# Side-chain swaps in a minibinder against a nucleotidyltransferase

The target was a nucleotidyltransferase from the Bacteroidota/Chlorobiota group.

Target sequence: MDKKYALNIAKRFSAEIKNIISAENVILFGSYAKGNYHKWSDIDIAIIVKNSNFDYFDIYKKLGAITLKLDTRIEPIIMDRTKDYSGFIESIKKEGIVIRS

Starting binder: MSEEERREAALARFRRRAEQKAEQIIAKAKRENSEQLLASFLFELVKVFSEDVEEDEDEYLTEEDRQRLQEEVLEELDEVIAEVRKLR

Modelled complex:
């Protein structure tokens, strides 16, 4: 598995979640974005939302169903932009690869 | 071991790992108050499909087996979510 594959998977994942969650941004980050991945690395995908007024169990179950169809190494992380006190979202936007903006 | 016996063993190992993950998530729910963190642990069940194992389970499982296991994991996710909600 390589970076081109991870980008393709991230794009397909971004398309699949459109009807599940209103993402402001979808960003590939972690080892695949930095280029220091190995065969078993997770495909880390940040889902940036304006607010978290939803049921996390319902959303993550639906995300799980999508990853079962696409690639089970996908690790989606929902990040509420109004609750990012550490600046982690800005770090991901700077160092990651924006799939959807 | 025959090919069928190896296939049955691979299915049993997968199901055992999925059951163990489900038990771990429920146990964490007794100690964790963050709904978001608990929900993210649901992916430990999904990750059973990509776990590094002693044998290559993909070698013996058919596409029908994989689809069946996916349905089982989705059902187990529902059961785990129901159990976690009871603890809240």
């Amino acid at each position: 598995m390589d970076k081109k594959y991870a980008l393709n998977i991230a794009k397909r994942f971004s398309a699949e979640i459109k009807n599940i969650i209103s993402a402001e941004n979808v960003i590939l980050f972690g080892s695949y974005a930095k280029g220091n991945y190995h065969k078993w690395s997770d495909i880390d995908i940040a889902i940036i939302v304006k607010n978290s007024n939803f049921d996390y169990f319902d959303i993550y179950k639906k995300l799980g169903a999508i990853t079962l169809k696409l690639d089970t190494r996908i690790e989606p992380i929902i990040m509420d932009r109004t609750k990012d006190y550490s600046g982690f979202i800005e770090s991901i936007k700077k160092e990651g690869i924006v799939i959807r903006s | 071991m025959s090919e069928e016996e190896r296939r049955e063993a691979a299915l049993a190992r997968f199901r055992r790992r999925a059951e163990q993950k489900a038990e771990q998530i429920i146990a964490k729910a007794k100690r964790e108050n963050s709904e978001q963190l608990l929900a993210s642990f649901l992916f430990e069940l999904v990750k059973v499909f990509s776990e590094d194992v002693e044998e290559d389970e993909d070698e013996y499982l058919t596409e029908e087996d994989r689809q069946r296991l996916q349905e089982e994991v989705l059902e187990e996710l529902d059961e785990v979510i129901a159990e976690v909600r009871k603890l809240r």

All structures and binding outcomes described here were computed, and none was measured.

## Trial 1: E35D + K47R + R85K

In binder helix 2, Glu35 lay against the target's Phe57, near the like-charged Asp55, while Lys47 formed salt bridges with Asp42 and Glu75. Arg85, in helix 3, contacted the target's Asp55 and Phe57. The swaps were predicted to be neutral, so the starting design remained the baseline. Both salt-bridging positions kept their partners, and Asp35 escaped the like charge without evident benefit.

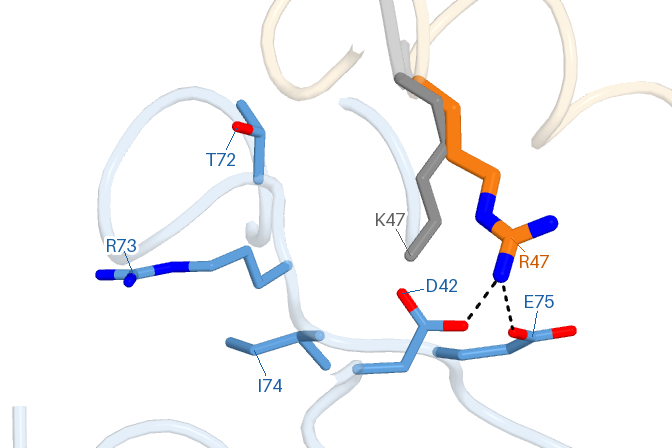
K47R near the target's Asp42 and Glu75, with the old side chain gray, the new one orange and target residues blue. Only one of the repeated predictions is pictured each time, with dashes for its possible hydrogen bonds; a bond that most other predictions lack is treated as absent in the text.

## Trial 2: I81K

Ile81, in binder helix 3, packed against the target's Phe57 and Lys61. The calculation strongly disfavored lysine here and could not place the binder reliably. Putting a positive charge beside an aromatic ring and another lysine probably spoiled a hydrophobic contact.

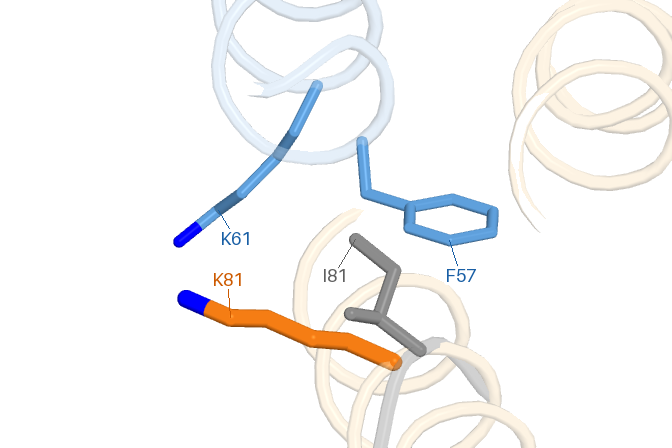
I81K laid onto the earlier pose, with the target's Phe57 and Lys61.

## Trial 3: F43M

Phe43, in binder helix 2, covered the target's Tyr60, Leu63, Gly64, Thr67 and Pro76. The modelled interaction got stronger, and this variant became the baseline. Methionine reached all of those residues except Leu63, suggesting that a flexible hydrophobic chain fitted better than a rigid ring.

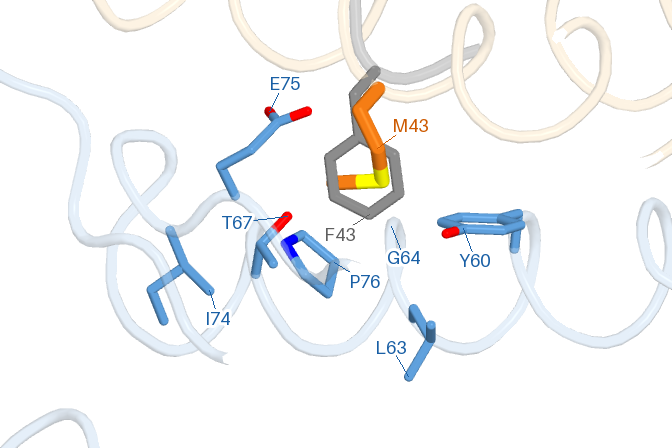
F43M with the target's Tyr60, Leu63, Gly64, Thr67 and Pro76.

## Trial 4: A39V

Ala39, in binder helix 2, nestled among the target's Tyr56, Phe57 and Tyr60. The modelled interaction got much weaker. Valine touched the same rings, but the binder's Ser40 lost Tyr60, and contacts farther along the helix slipped. The extra bulk may have pushed the helix away.

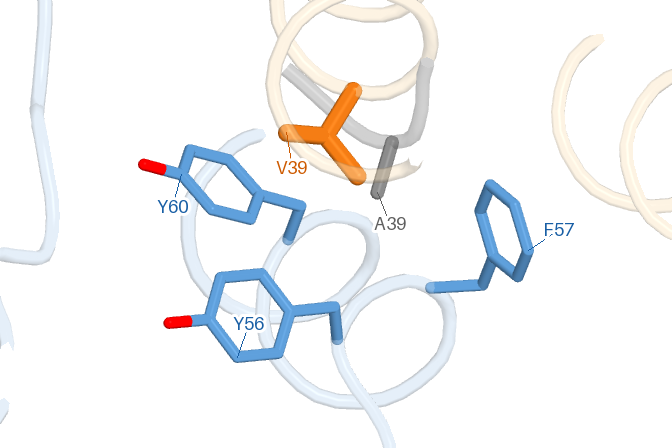
A39V with the target's Tyr56, Phe57 and Tyr60.

## Trial 5: Q36S + D52A + R85K

In helix 2, the binder's Gln36 hydrogen-bonded to the target's Tyr56 and Ile78 backbone, and Asp52 touched Trp40. Arg85 still met the target's Asp55 and Phe57. The prediction hardly moved, and the baseline stayed. Ser36 retained only packing on Tyr56, Ala52 lost steady contact, and Lys85 kept both partners. The lost interactions were perhaps minor, or offset by new packing from the binder's Leu42 and Leu77.

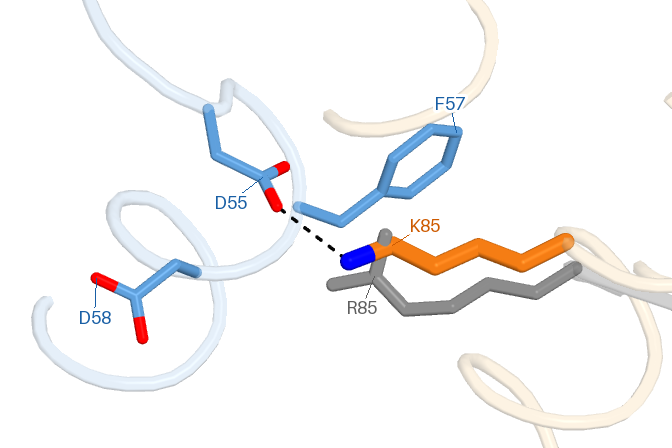
R85K with the target's Asp55, Phe57 and Asp58.

## Trial 6: Q70K

Gln70, in binder helix 3, only grazed the target's Leu68 in the baseline. The swap was predicted to be neutral and was not kept. Lysine packed on Leu68 and hydrogen-bonded to its backbone, but losses at the target's Trp40 and Thr72 may have cancelled the gain.

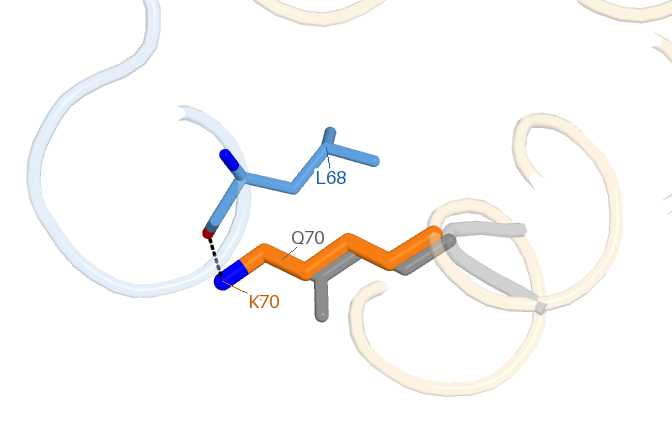
Q70K beside the target's Leu68.

## Trial 7: E35D + F49Y + S50K

Along binder helix 2, Glu35 sat by the target's Phe57 and Asp55, Phe49 touched Leu68 and Thr72, and Ser50 touched Trp40 and hydrogen-bonded to Thr72. The calculation favored the combination, making it the baseline.

Asp35 kept Phe57 without crowding Asp55, Tyr49 kept Leu68, and Lys50 lay along Thr72 and Arg73. The binder's Glu54 also gained a hydrogen bond to Thr72. Longer polar side chains may suit this target loop, though no swap could be credited individually.

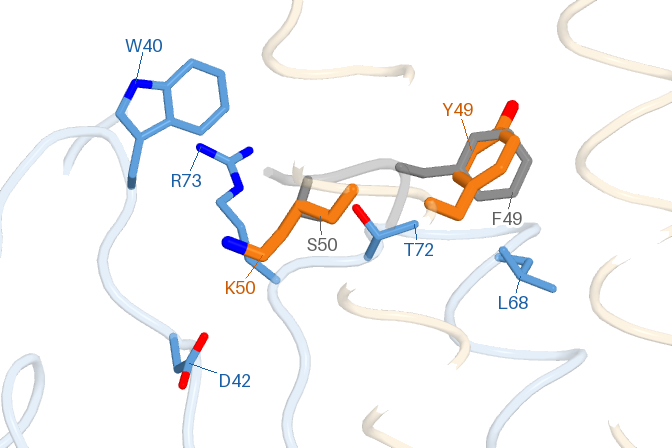
S50K and F49Y with the target's Trp40, Leu68, Thr72 and Arg73.

## Trial 8: V46S + K47Q + E54D

In binder helix 2, Val46 packed on the target's Gly64, Leu68 and Thr72, Lys47 paired with Asp42, and Glu54 hydrogen-bonded to Thr72. These swaps were predicted to be highly deleterious. Ser46 scarcely reached the target, Gln47 traded its salt bridge for a hydrogen bond to Thr67, and Asp54 lost steady contact. Lost packing, charge and reach could each have contributed.

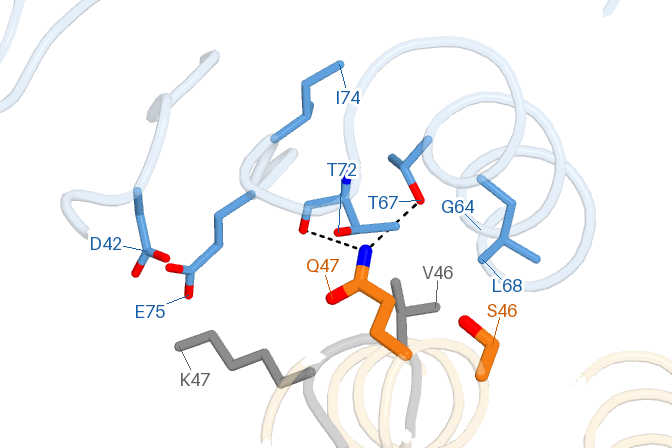
V46S and K47Q with the target's Asp42, Gly64, Thr67, Leu68 and Thr72.

## Trial 9: D35W + A39F + S40F

These helix 2 positions faced the target's aromatic cluster: Asp35 touched Phe57, Ser40 touched Tyr60, and Ala39 touched both plus Tyr56. The modelled interaction weakened sharply. Trp35 kept Phe57, but Phe39 lost it, Phe40 merely brushed Glu75, and the binder's Gln36 left Tyr56 and Ile78. The added rings probably obstructed close approach.

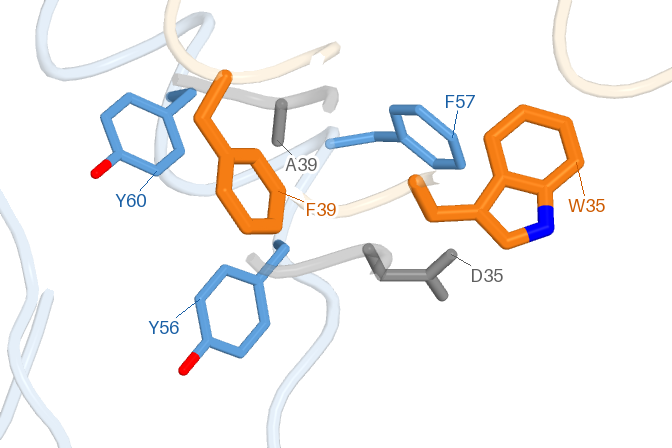
A39F and D35W with the target's Tyr56, Phe57 and Tyr60.

## Trial 10: D35F + L38I + Y49H

The binder's Asp35 and Leu38 rested on the target's Phe57, and Tyr49, farther along helix 2, on Leu68. The set was strongly disfavored by the calculation. Phe35 and Ile38 still touched Phe57, but His49 had no steady partner, and the binder's Ala39 lost Tyr56 and Phe57. The helix may have sat less snugly against those rings.

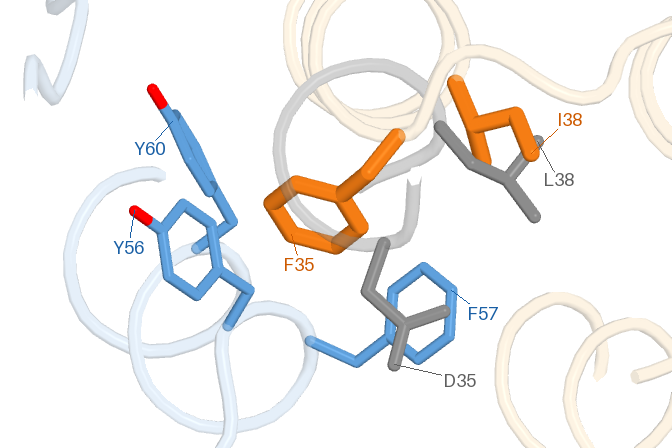
D35F and L38I with the target's Tyr56, Phe57 and Tyr60.

## Trial 11: A39F

This trial changed only the binder's Ala39, the contact for the target's Tyr56, Phe57 and Tyr60. Phenylalanine was predicted to be severely deleterious. It touched all three rings, yet the binder's Asp35, Gln36 and Ser40 each lost packing on them. As with valine, a larger side chain seemed to displace its neighbors.

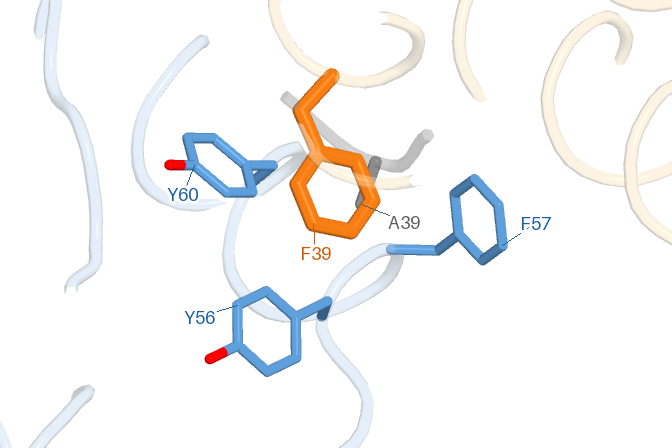
A39F with the target's Tyr56, Phe57 and Tyr60.

## Trial 12: K50R + E55R + R85K

The binder's Lys50 lay on the target's Thr72 and Arg73, Glu55 in the same helix touched Trp40, and Arg85 paired with Asp55 and Asp58. The modelled interaction was essentially unchanged, and the baseline stood. Arg55 kept Trp40, while Lys85 exchanged Asp58 for Phe57. Arg50 gained a salt bridge to Asp42 as the binder's Lys47 lost it, probably an even trade.

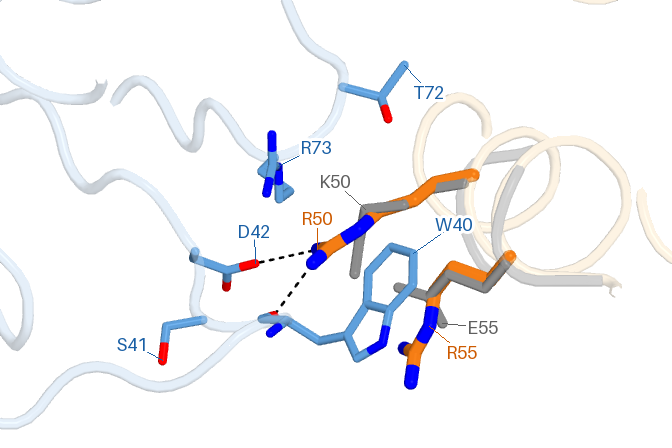
K50R and E55R with the target's Trp40, Asp42, Thr72 and Arg73.

## Trial 13: A39V + M43F + R85N

The binder's Ala39 met the target's aromatic cluster, Met43 spanned Tyr60, Gly64, Thr67 and Pro76, and Arg85 paired with Asp55 and Asp58. The calculation heavily disfavored this variant. Val39 kept its partners and Phe43 regained Leu63, but Asn85 made neither salt bridge. Valine at 39 and phenylalanine at 43 had each fared worse in single comparisons, so the cost of the lost charge was unclear.

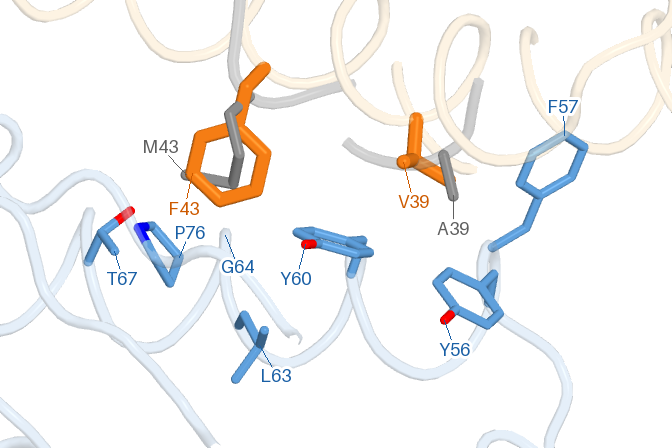
M43F and A39V with the target's Tyr56, Phe57, Tyr60, Leu63 and Pro76.

## Trial 14: L69M

Leu69, in binder helix 3, had no steady contact with the target. The modelled interaction got weaker. Methionine made no steady contact either, and the small shifts elsewhere did not explain the result.

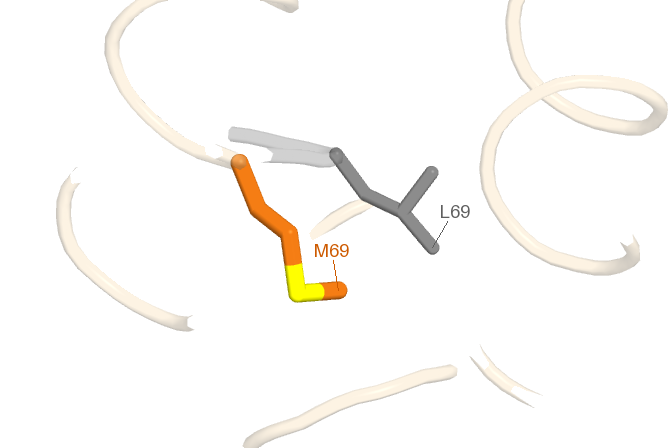
L69M, with no target residue close enough to be drawn.

## Trial 15: A39V + V46T + K47P

In binder helix 2, Ala39 faced the target's aromatic rings, Val46 touched Gly64, Leu68 and Thr72, and Lys47 paired with Asp42. The swaps were predicted to be very deleterious, and no reliable bound arrangement emerged. Val39 might have sufficed to cause the decline, but threonine also added polarity to a packing site, and proline tends to break helices.

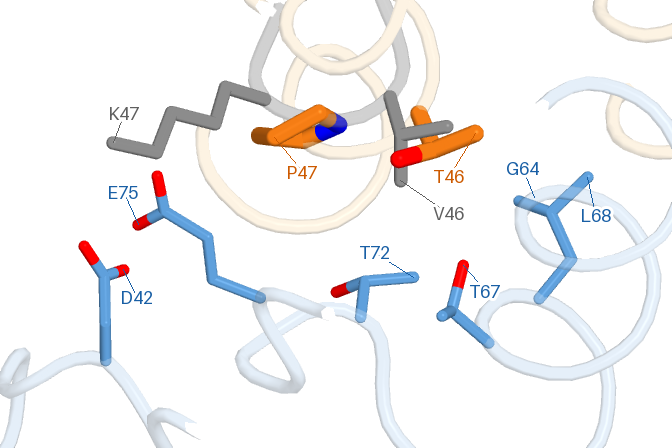
V46T and K47P with the target's Asp42, Gly64, Leu68 and Thr72.

## Trial 16: M43R + D78E + I81V

The binder's Met43 covered the target's surface from Tyr60 to Pro76. In helix 3, Asp78 paired with the target's Lys61, and Ile81 touched Phe57 and Lys61. The calculation disfavored the set. Glu78 and Val81 kept their partners, whereas Arg43 turned to Glu75 and the backbone of Thr72 and Ile74. These polar bonds may not have repaid the abandoned hydrophobic packing.

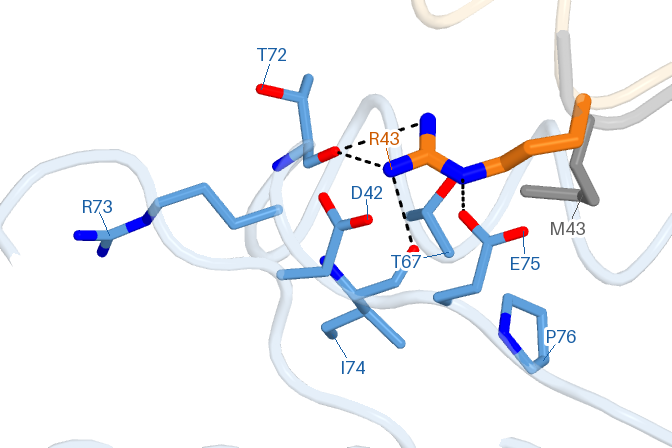
M43R with the target's Thr72, Ile74, Glu75 and Pro76.

## Trial 17: M43I + Q70K + L77I

The binder's Met43 touched the target's Tyr60, Gly64, Thr67 and Pro76. In helix 3, Gln70 now packed on and hydrogen-bonded to Leu68, while Leu77 skimmed Lys61. The combination was predicted to be beneficial and became the baseline.

Ile43 kept Tyr60 and Pro76, Lys70 preserved the Leu68 contacts, and Ile77 packed on Lys61. The binder's Lys47 gained hydrogen bonds to the backbone of the target's Thr72, Arg73 and Ile74, perhaps given room by the compact isoleucine. Q70K alone had been neutral, which pointed toward the isoleucines without isolating either.

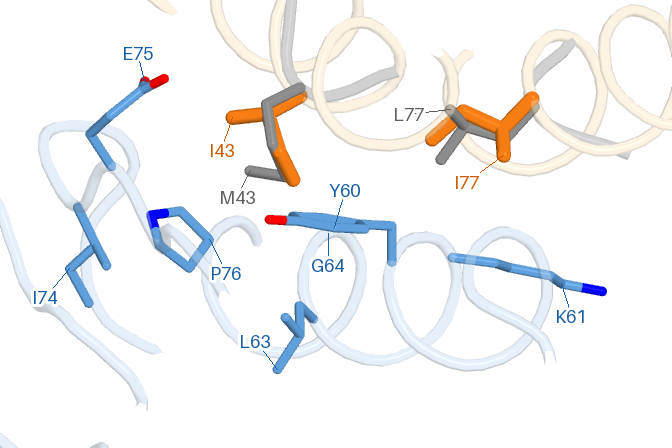
M43I and L77I with the target's Tyr60, Lys61 and Pro76.

## Trial 18: K50I + V73M + D78N

The binder's Lys50 hydrogen-bonded to the target's Trp40 backbone and lay on Thr72 and Arg73. In helix 3, Val73 touched Leu68 and Asp78 paired with Lys61. The modelled interaction got weaker. The binder shifted, with Ile50 moving to Leu68, Met73 losing steady contact and Asn78 making only a hydrogen bond to Lys61. Removing two charged anchors may have let it slide.

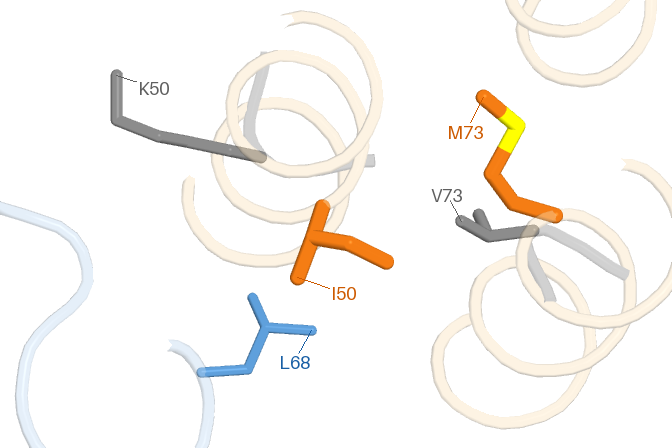
K50I and V73M near the target's Leu68, with the old binder laid onto the new pose.

## Trial 19: A27E + K47R + K50R

Ala27, in binder helix 1, had no steady target contact. Lys47 engaged the target's Asp42, Glu75 and the backbone from Thr72 to Ile74, while Lys50 met Trp40, Thr72 and Arg73. The calculation showed no clear preference, leaving the baseline in place. Glu27 stayed clear of the target, and Arg47 kept only Glu75. Arg50 picked up Asp42, which may have compensated.

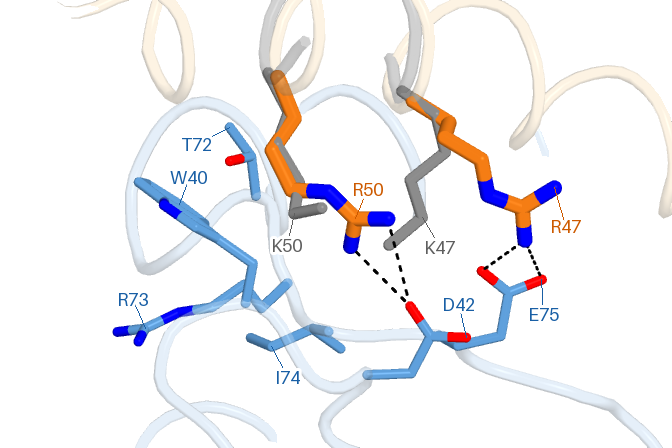
K50R and K47R with the target's Trp40, Asp42, Thr72, Arg73 and Glu75.

## The final design

The best design came from trial 17 and carried E35D + F43I + F49Y + S50K + Q70K + L77I relative to the start. Its predicted interaction was much stronger, and its interface was modelled with confidence.

Final binder: MSEEERREAALARFRRRAEQKAEQIIAKAKRENSDQLLASFLIELVKVYKEDVEEDEDEYLTEEDRQRLKEEVLEEIDEVIAEVRKLR

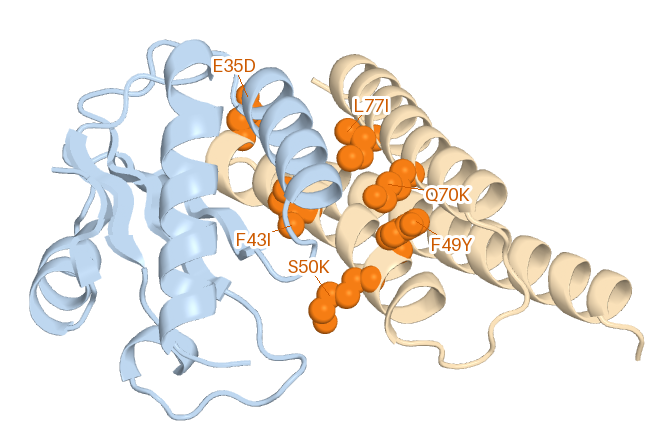
The final complex, with the target pale blue, the binder pale orange and side chains that differ from the start as orange spheres.

## What the target wants from a binder

The predictions favored a close fit of binder helices 2 and 3, with small Ala39 against the target's Tyr56, Phe57 and Tyr60. They favored nonaromatic hydrophobic side chains at binder position 43, over Tyr60 and Pro76, and retained Val46 by Gly64 and Leu68 and Ile81 by Phe57.

Around this core, the favored designs had positive residues at binder positions 47 and 50, facing the target's Asp42, Glu75 and Thr72 loop, and at 85, facing Asp55. Lysine and arginine performed similarly there. Binder Asp78 supplied a negative partner for the target's Lys61.

The clearest things to avoid were valine or phenylalanine at binder position 39 and lysine at 81. On evidence from combined swaps only, the predictions also argued against aromatic bulk at 35 and 40, polar residues at 46, arginine at 43, and stripping the surrounding charges.